# A helical minibinder against a DUF5082 protein

The target is a DUF5082 domain-containing protein from Fictibacillus.

Target sequence: MLGFMDGVRVQRQIESINRDIQQIKEVQLGLLTLQKETNTLSQNIARDVTQETREDIWKGKKQQEYKDMYESLDKTLSMFKGDIGQQVYYMEYWIYYLEGERSRLMVSLHEMKEALKKQESTK

Starting binder: SKARRREYYEELVKIRDKTIDLADAQLDIVRATLERLEEDDDDDDDDDRDEAFRELLEALIEAYREFIEFLAEKLGDTIDDLAEAIDD

Predicted complex (target, then binder):
Amino acid sequence: MLGFMDGVRVQRQIESINRDIQQIKEVQLGLLTLQKETNTLSQNIARDVTQETREDIWKGKKQQEYKDMYESLDKTLSMFKGDIGQQVYYMEYWIYYLEGERSRLMVSLHEMKEALKKQESTK
Amino acid sequence: SKARRREYYEELVKIRDKTIDLADAQLDIVRATLERLEEDDDDDDDDDRDEAFRELLEALIEAYREFIEFLAEKLGDTIDDLAEAIDD
């Protein structure tokens, strides 16, 4: 009876870790999607700035202020994309840690089941 | 064009809002994970390793929150500048 209850506890711990890993992966996908959307916006802005500044060369001082504003925005978006990538990387490490814990618990569960089987056969 | 710049304005606001939502989701997961680790930590398991991992996650999430808050403020300033340039 005691070994059976320990096995149920370990099984529940494994299931809890599985739920955590799934939730982390869902946030990771959200971050990757956000990174893609940010990259698309950055590309669209760069294209428009290139096209419009060719058309409006005669607006020297105002043109330069406009370009400076968009370049600052593009730099901010680039930094943001990099930080998203760093967070995705840290979440991969988090998953690896949890997968290691799950593997250790699965070995423990197997050993408990083999021990219980041995007890049953000696009866 | 004015319509295209309004599109960029709306997309920037959307990116800011999604970033805040994802940061909140990350923090919720970290808190739930930490609470479970503390709840299961009733005995002489290797608490030092779990504590170091917890501290790493909290530090990484806090740094991410600080950057998101900075980015949201900077995006807000840039959005305001863009709106003024559109009116010119």
């Amino acid at each position: 009876m005691l070994g059976f209850m320990d096995g149920v506890r370990v099984q529940r711990q494994i299931e809890s870790i599985n739920r955590d890993i799934q939730q982390i992966k869902e946030v990771q996908l959200g971050l990757l999607t956000l990174q893609k959307e940010t990259n698309t916006l950055s590309q669209n802005i760069a294209r428009d700035v290139t096209q419009e500044t060719r058309e409006d060369i005669w607006k020297g001082k105002k043109q330069q202020e406009y370009k400076d504003m968009y370049e600052s925005l593009d730099k901010t978006l680039s930094m943001f994309k990099g930080d998203i990538g760093q967070q995705v990387y840290y979440m991969e490490y988090w998953i690896y840690y949890l997968e290691g814990e799950r593997s250790r618990l699965m070995v423990s569960l197997h050993e408990m089941k083999e021990a219980l089987k041995k007890q049953e056969s000696t009866k | 064009s004015k319509a295209r710049r309004r599109e960029y304005y709306e997309e920037l606001v959307k990116i800011r809002d999604k970033t805040i939502d994802l940061a909140d989701a990350q923090l919720d997961i970290v808190r739930a994970t930490l609470e479970r680790l503390e709840e299961d930590d009733d005995d002489d398991d290797d608490d030092d390793r779990d504590e170091a991992f917890r501290e790493l996650l909290e530090a990484l999430i806090e740094a991410y929150r600080e950057f998101i808050e900075f980015l949201a403020e900077k995006l807000g300033d840039t959005i305001d500048d863009l709106a003024e340039a559109i009116d010119d």

All structures and changes in binding described here are computed predictions, and none is an experimental observation.

## Along the two binder helices

K18R, in the binder's first helix, ranks about level with the starting design, which remains the running best. Arginine, like lysine, lays its long side chain against target L34 and forms a salt bridge with target E37, so either base seems to serve.

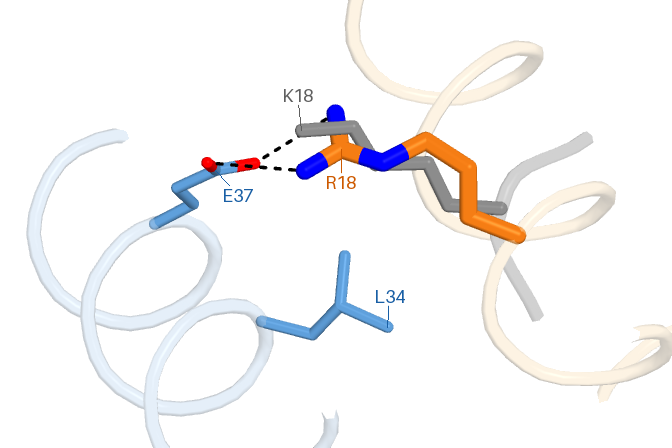
K18R beside target L34 and E37, with the old side chain gray, the new one orange and target residues blue. These views use one predicted model apiece and draw its polar contacts as dashes; the text goes by what most predictions agree on, which may be fewer bonds.

Y8F/L56E ranks far lower and is dropped. In the running best, Y8 touches target L41, I45 and D48 and hydrogen-bonds to D48, while L56, in the second helix, rests against target Y93. The variant cannot be placed reliably on the target. Losing the hydroxyl and putting a charge beside an aromatic ring could each be costly.

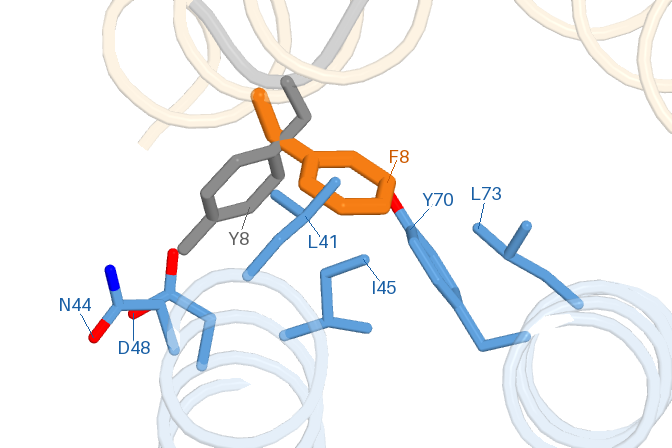
Y8F laid onto the earlier pose, near target L41, I45 and D48.

## The surface around target D20 and W94

T33R is predicted to strengthen binding and becomes the running best. Near the end of the first helix, threonine only grazes target D20 and W94. Arginine is long enough to form a salt bridge with D20, the likely source of the gain.

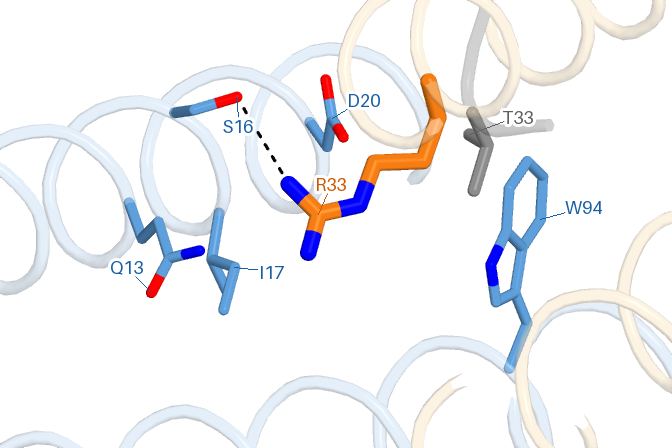
T33R with target S16, D20 and W94.

Q26E/V30E/L71V comes out behind in the prediction and is set aside. The three positions keep their respective target partners, M91, W94 and F80. However, two carboxylates now lie against nonpolar side chains, where shedding water is costly, and valine offers F80 less surface than leucine. Any of these may contribute.

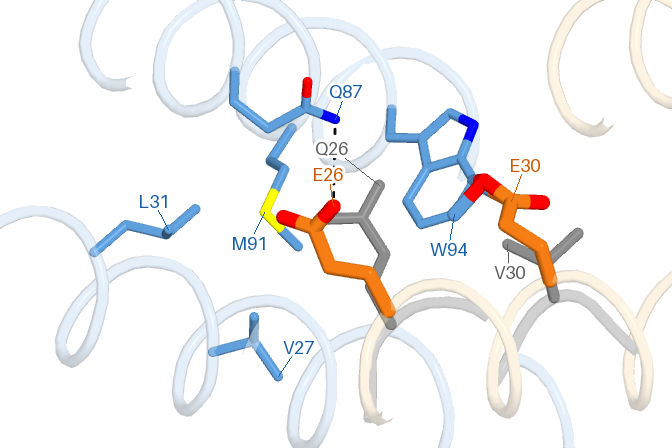
Q26E and V30E near target M91 and W94.

With E11D/R33V, predicted affinity is much lower, and the running best stands. The shorter acid at binder position 11 still touches target L41. Valine still meets target D20 but cannot pair with its charge, so the lost salt bridge is the likelier cause, though the pair does not isolate it.

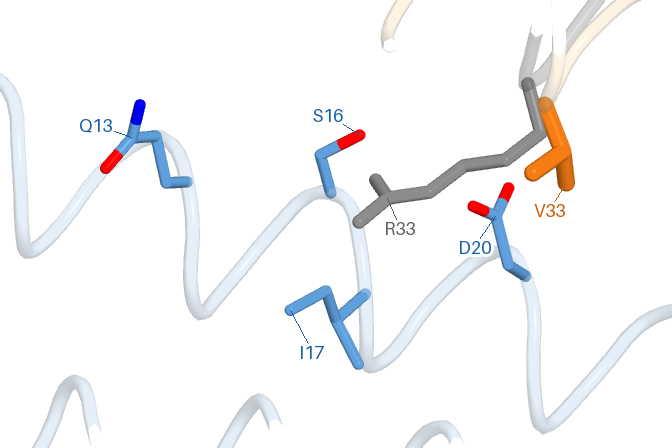
R33V with target S16, I17 and D20.

## The second helix and the face of the first

A63R/T78K ranks higher and is carried forward. Both mutations lie in the second helix, where neither residue at position 63 makes a lasting target contact in this comparison. T78 touches target L73 and hydrogen-bonds to T76; lysine lies along target S72, L73 and T76 and hydrogen-bonds to S72. This broader fit may help, but its effect cannot be separated from that of A63R.

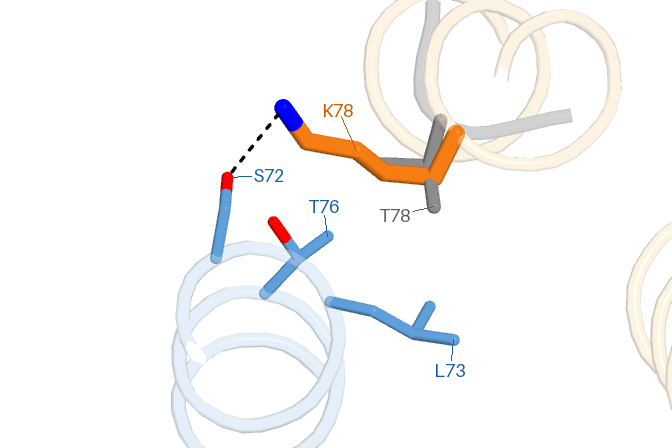
T78K with target S72, L73 and T76.

L56I is predicted to weaken binding and is not kept. Leucine sits against target Y93 and Y97, whereas isoleucine holds neither. Branching closer to the backbone may leave it poorly placed for these rings in this sequence context.

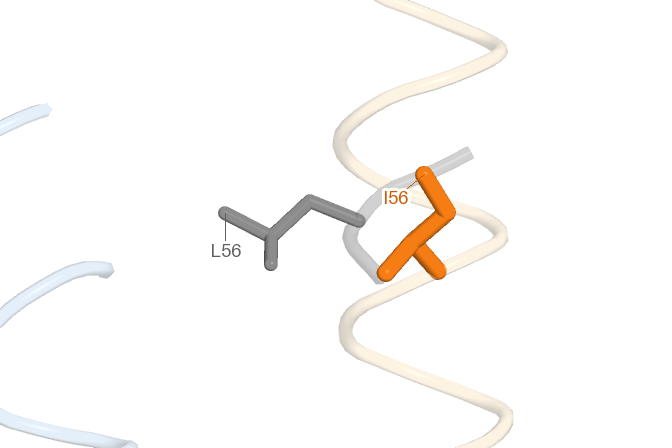
L56I, with the old binder laid onto the new pose and no target residue near enough to draw.

K14R leaves predicted affinity essentially unchanged, and the running best stays. Neither side chain at this first-helix position engages the target consistently. The modelled pose differs, but no local contact explains why.

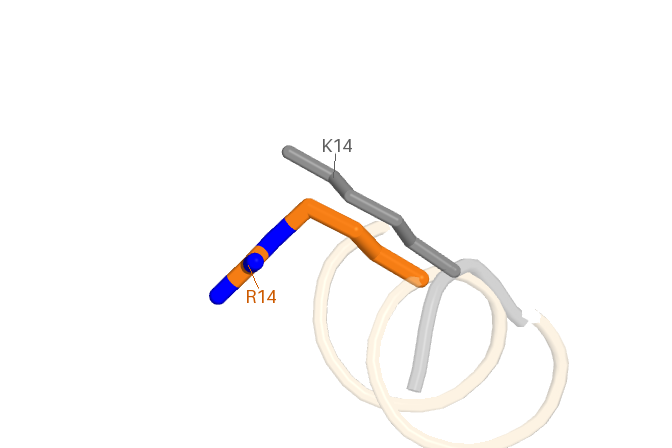
K14R, with the old binder laid onto the new pose and no target residue within drawing range.

L12E is predicted to impair binding severely and is discarded. Binder L12 lies against target L41, and with glutamate there no dependable pose emerges. This single mutation suggests that the hydrophobic patch does not tolerate a charge.

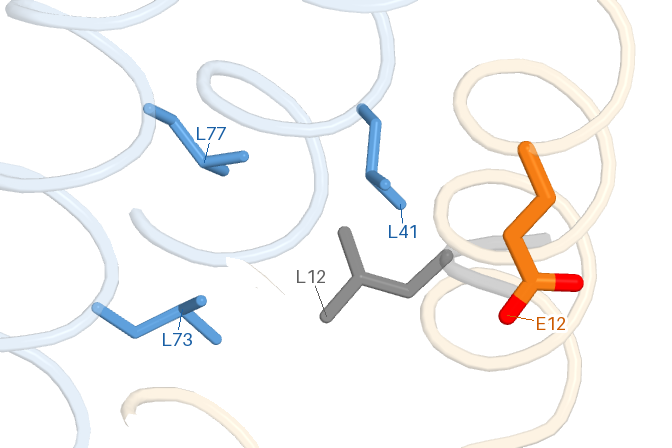
L12E laid onto the earlier pose, near target L41, L73 and L77.

A72E comes out ahead in the prediction and becomes the running best. Neither residue at this second-helix site has a persistent target partner. Elsewhere, binder R49 gains a salt bridge with target E101, and binder Q26 and Y64 meet target W94 and M91 respectively, while some other contacts lapse. The benefit may be indirect; the local contacts do not explain it.

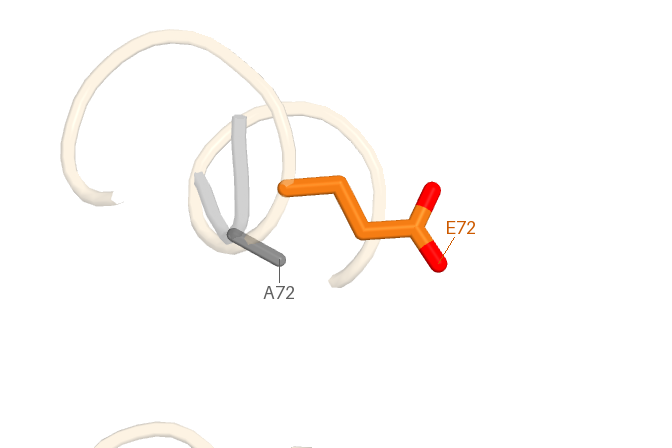
A72E, with no target residue close enough to appear.

E11D/D42A/F53W ranks about the same and is not adopted. Binder D11 retains the contact with target L41, and loop position 42 stays clear of the target. In the second helix, F53 touches target Y97, and tryptophan extends to L98 and E101 as well. The larger ring seems to fit, without a net gain in this combination.

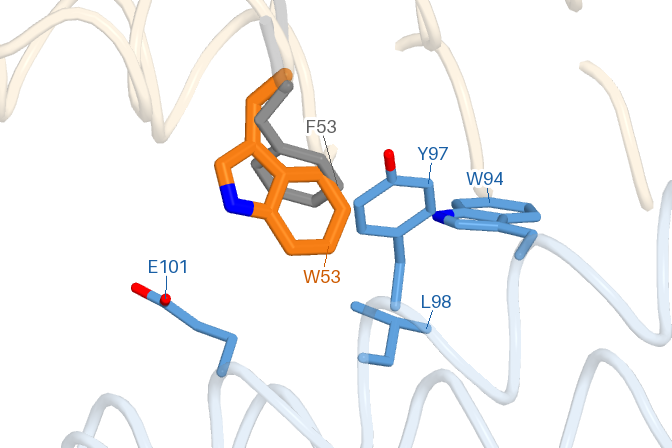
F53W among target W94, Y97, L98 and E101.

## The ends and middle of the first helix

R33Y ranks far lower, leaving the running best in place. Arginine hydrogen-bonds to target S16, including its backbone, and pairs with D20. Tyrosine appears in a different pose altogether, hydrogen-bonding to target E65 and touching M69. As with valine, the result suggests that the arginine's charge and reach help hold this end of the binder.

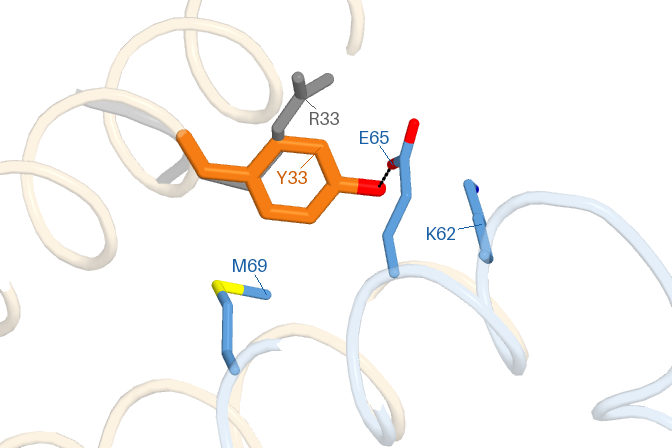
R33Y near target K62, E65 and M69, with the old binder laid onto the new pose.

R5I/Y64R falls far behind in the prediction and is dropped. Binder R5 touches target Y66, and isoleucine adds M69 and Y70. In the second helix, Y64 lies against target Q87 and M91; arginine gives up M91 and forms a salt bridge with D83. The pose shifts, and binder Q26, F70 and K78 lose contacts with target W94, F80 and S72 respectively. The new interactions apparently fail to repay this disruption.

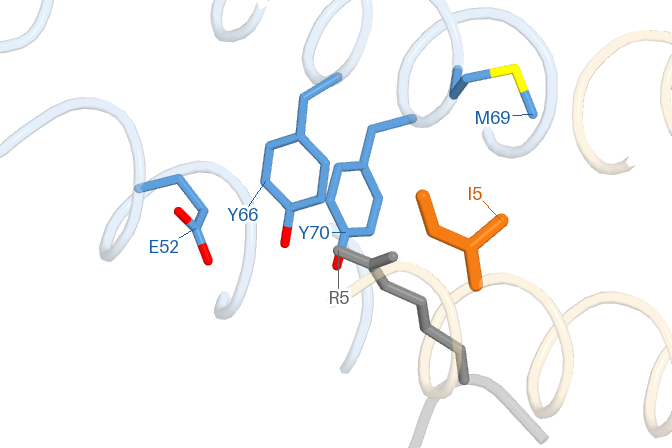
R5I with target Y66, M69 and Y70.

R5I/Q26W/L56I is predicted to improve binding and becomes the running best. Position 5 trades its contact with target Y66 for a glancing one with Y70. Q26 touches target M91 and W94, and tryptophan keeps both while reaching I24, as suits a broad ring on a nonpolar surface. I56 now holds target Y93 and Y97, as leucine did, and adds W94, although binder I29 and V30 lose that residue.

Q26W is a plausible driver, since L56I alone ranks lower and R5I appears in a much lower-ranking pair. No design tests it alone, however, and the three mutations may depend on one another.

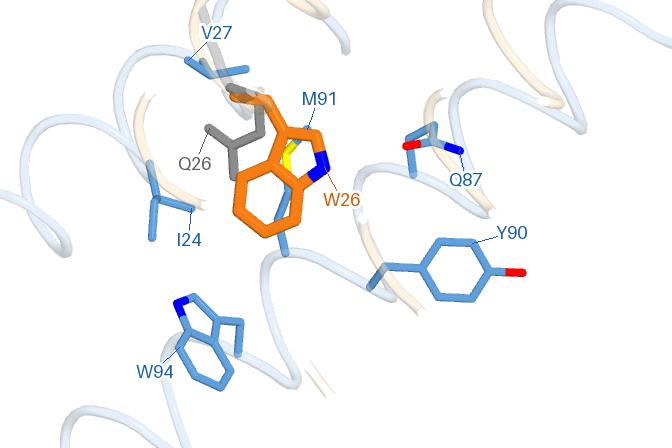
Q26W with target I24, M91 and W94.

For L12R/K78E, predicted affinity is far lower, and neither mutation is kept. The modelling finds no trustworthy placement. Binder L12 again gives way to a charge beside target L41, while glutamate replaces the lysine that spans target S72, L73 and T76. Together with L12E, this suggests that position 12 suits neither charge, though K78E may share the blame.

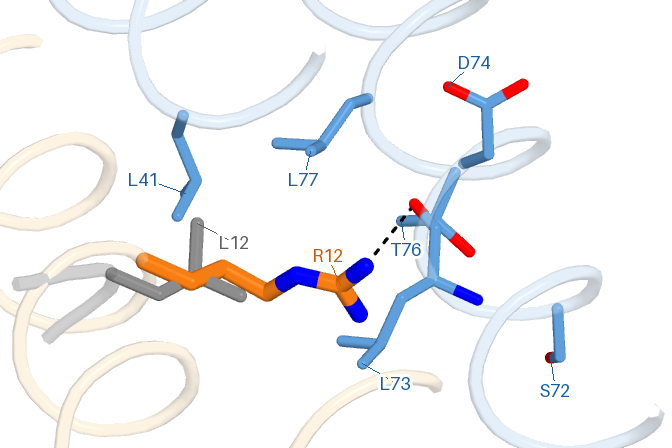
L12R near target L41, L73 and L77.

I15V/K18H is predicted to weaken binding greatly and is set aside. In the first helix, valine keeps isoleucine's contacts with target L34 and F80 but loses E37, and histidine touches L34 as lysine does. Farther away, binder F53 loses target E101 and binder R63 loses a backbone hydrogen bond with target Q87. Shorter side chains may loosen the fit, but the local changes hardly explain so large a drop.

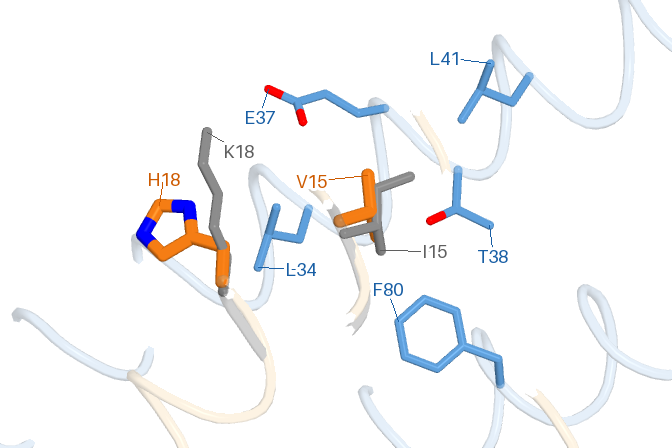
I15V and K18H with target L34, E37 and F80.

## Aromatic contacts on both helices

D45P/F53A/Y64R ranks much lower, so the running best holds. Loop position 45 and second-helix position 64 have no stable target contact before or after. Binder F53 spans target W94, Y97 and E101, while alanine reaches only W94, and nearby binder I56 and L60 also lose aromatic partners. Removing the ring probably hurts, although Y64R also appears in the earlier large loss.

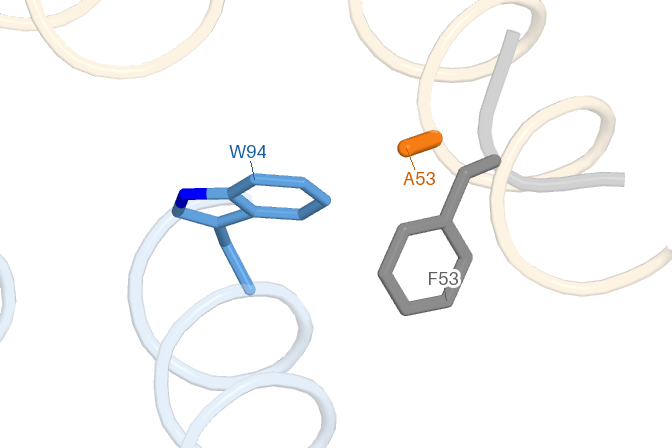
F53A beside target W94, with the old binder laid onto the new pose.

Y8F/L12P comes out behind in the prediction and is not retained. Binder Y8 contacts target L41, N44, I45 and Y70 and hydrogen-bonds to D48 and the N44 backbone. In the variant's different pose, F8 lies against target I24, Y90, M91 and W94, and position 12 moves from target L41 to L31. Phenylalanine lacks the hydroxyl and proline disrupts helices, so either could dislodge this segment.

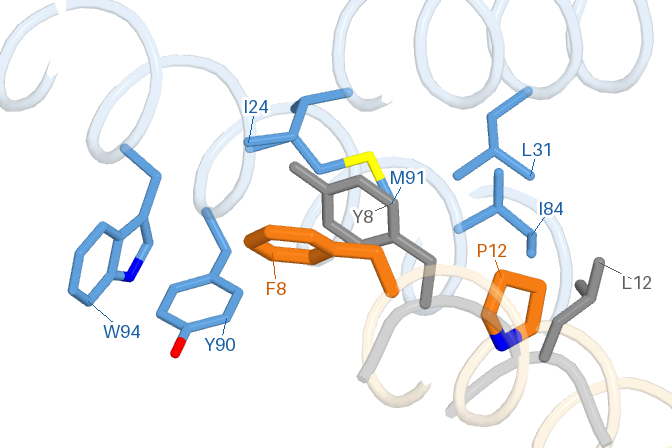
Y8F and L12P near target L31, Y90 and W94, with the old binder laid onto the new pose.

## The interface as a whole

The best design overall carries R5I/Q26W/T33R/L56I/A63R/A72E/T78K. It ranks far higher than the start, and its interface is predicted with confidence.

Final binder: SKARIREYYEELVKIRDKTIDLADAWLDIVRARLERLEEDDDDDDDDDRDEAFREILEALIERYREFIEFLEEKLGDKIDDLAEAIDD

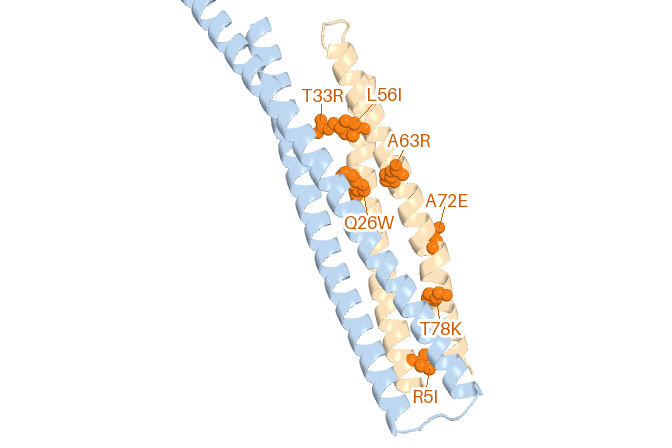
The final complex, with the target pale blue, the binder pale orange and side chains that differ from the start as orange spheres.

The predictions favor a long nonpolar face with polar anchors toward its ends. On the binder's first helix, that means leucine at 12 against target L41, isoleucine at 15 against L34 and F80, and tryptophan at 26 against I24, M91 and W94. On the second helix, they favor an aromatic ring at 53 and aliphatic residues at 56, 57 and 60 over the target's Y90, Y93, W94 and Y97, with binder F67, F70 and L71 around target F80.

The best-supported polar anchor is binder R33, paired with target D20 and S16. Binder Y8 beside target D48 and binder K78 beside target S72 also look worth keeping, though both are tested only in combinations. Lysine and arginine serve about equally at binder positions 14 and 18.

The predictions disfavor charge at binder position 12 and valine or tyrosine at 33. Less directly, they argue against acids at 26, 30 and 56, smaller side chains at 15 and 53, arginine at 64 and proline within the first helix. Added contacts do not guarantee higher predicted affinity, and a mutation such as L56I has to be judged together with its neighbors.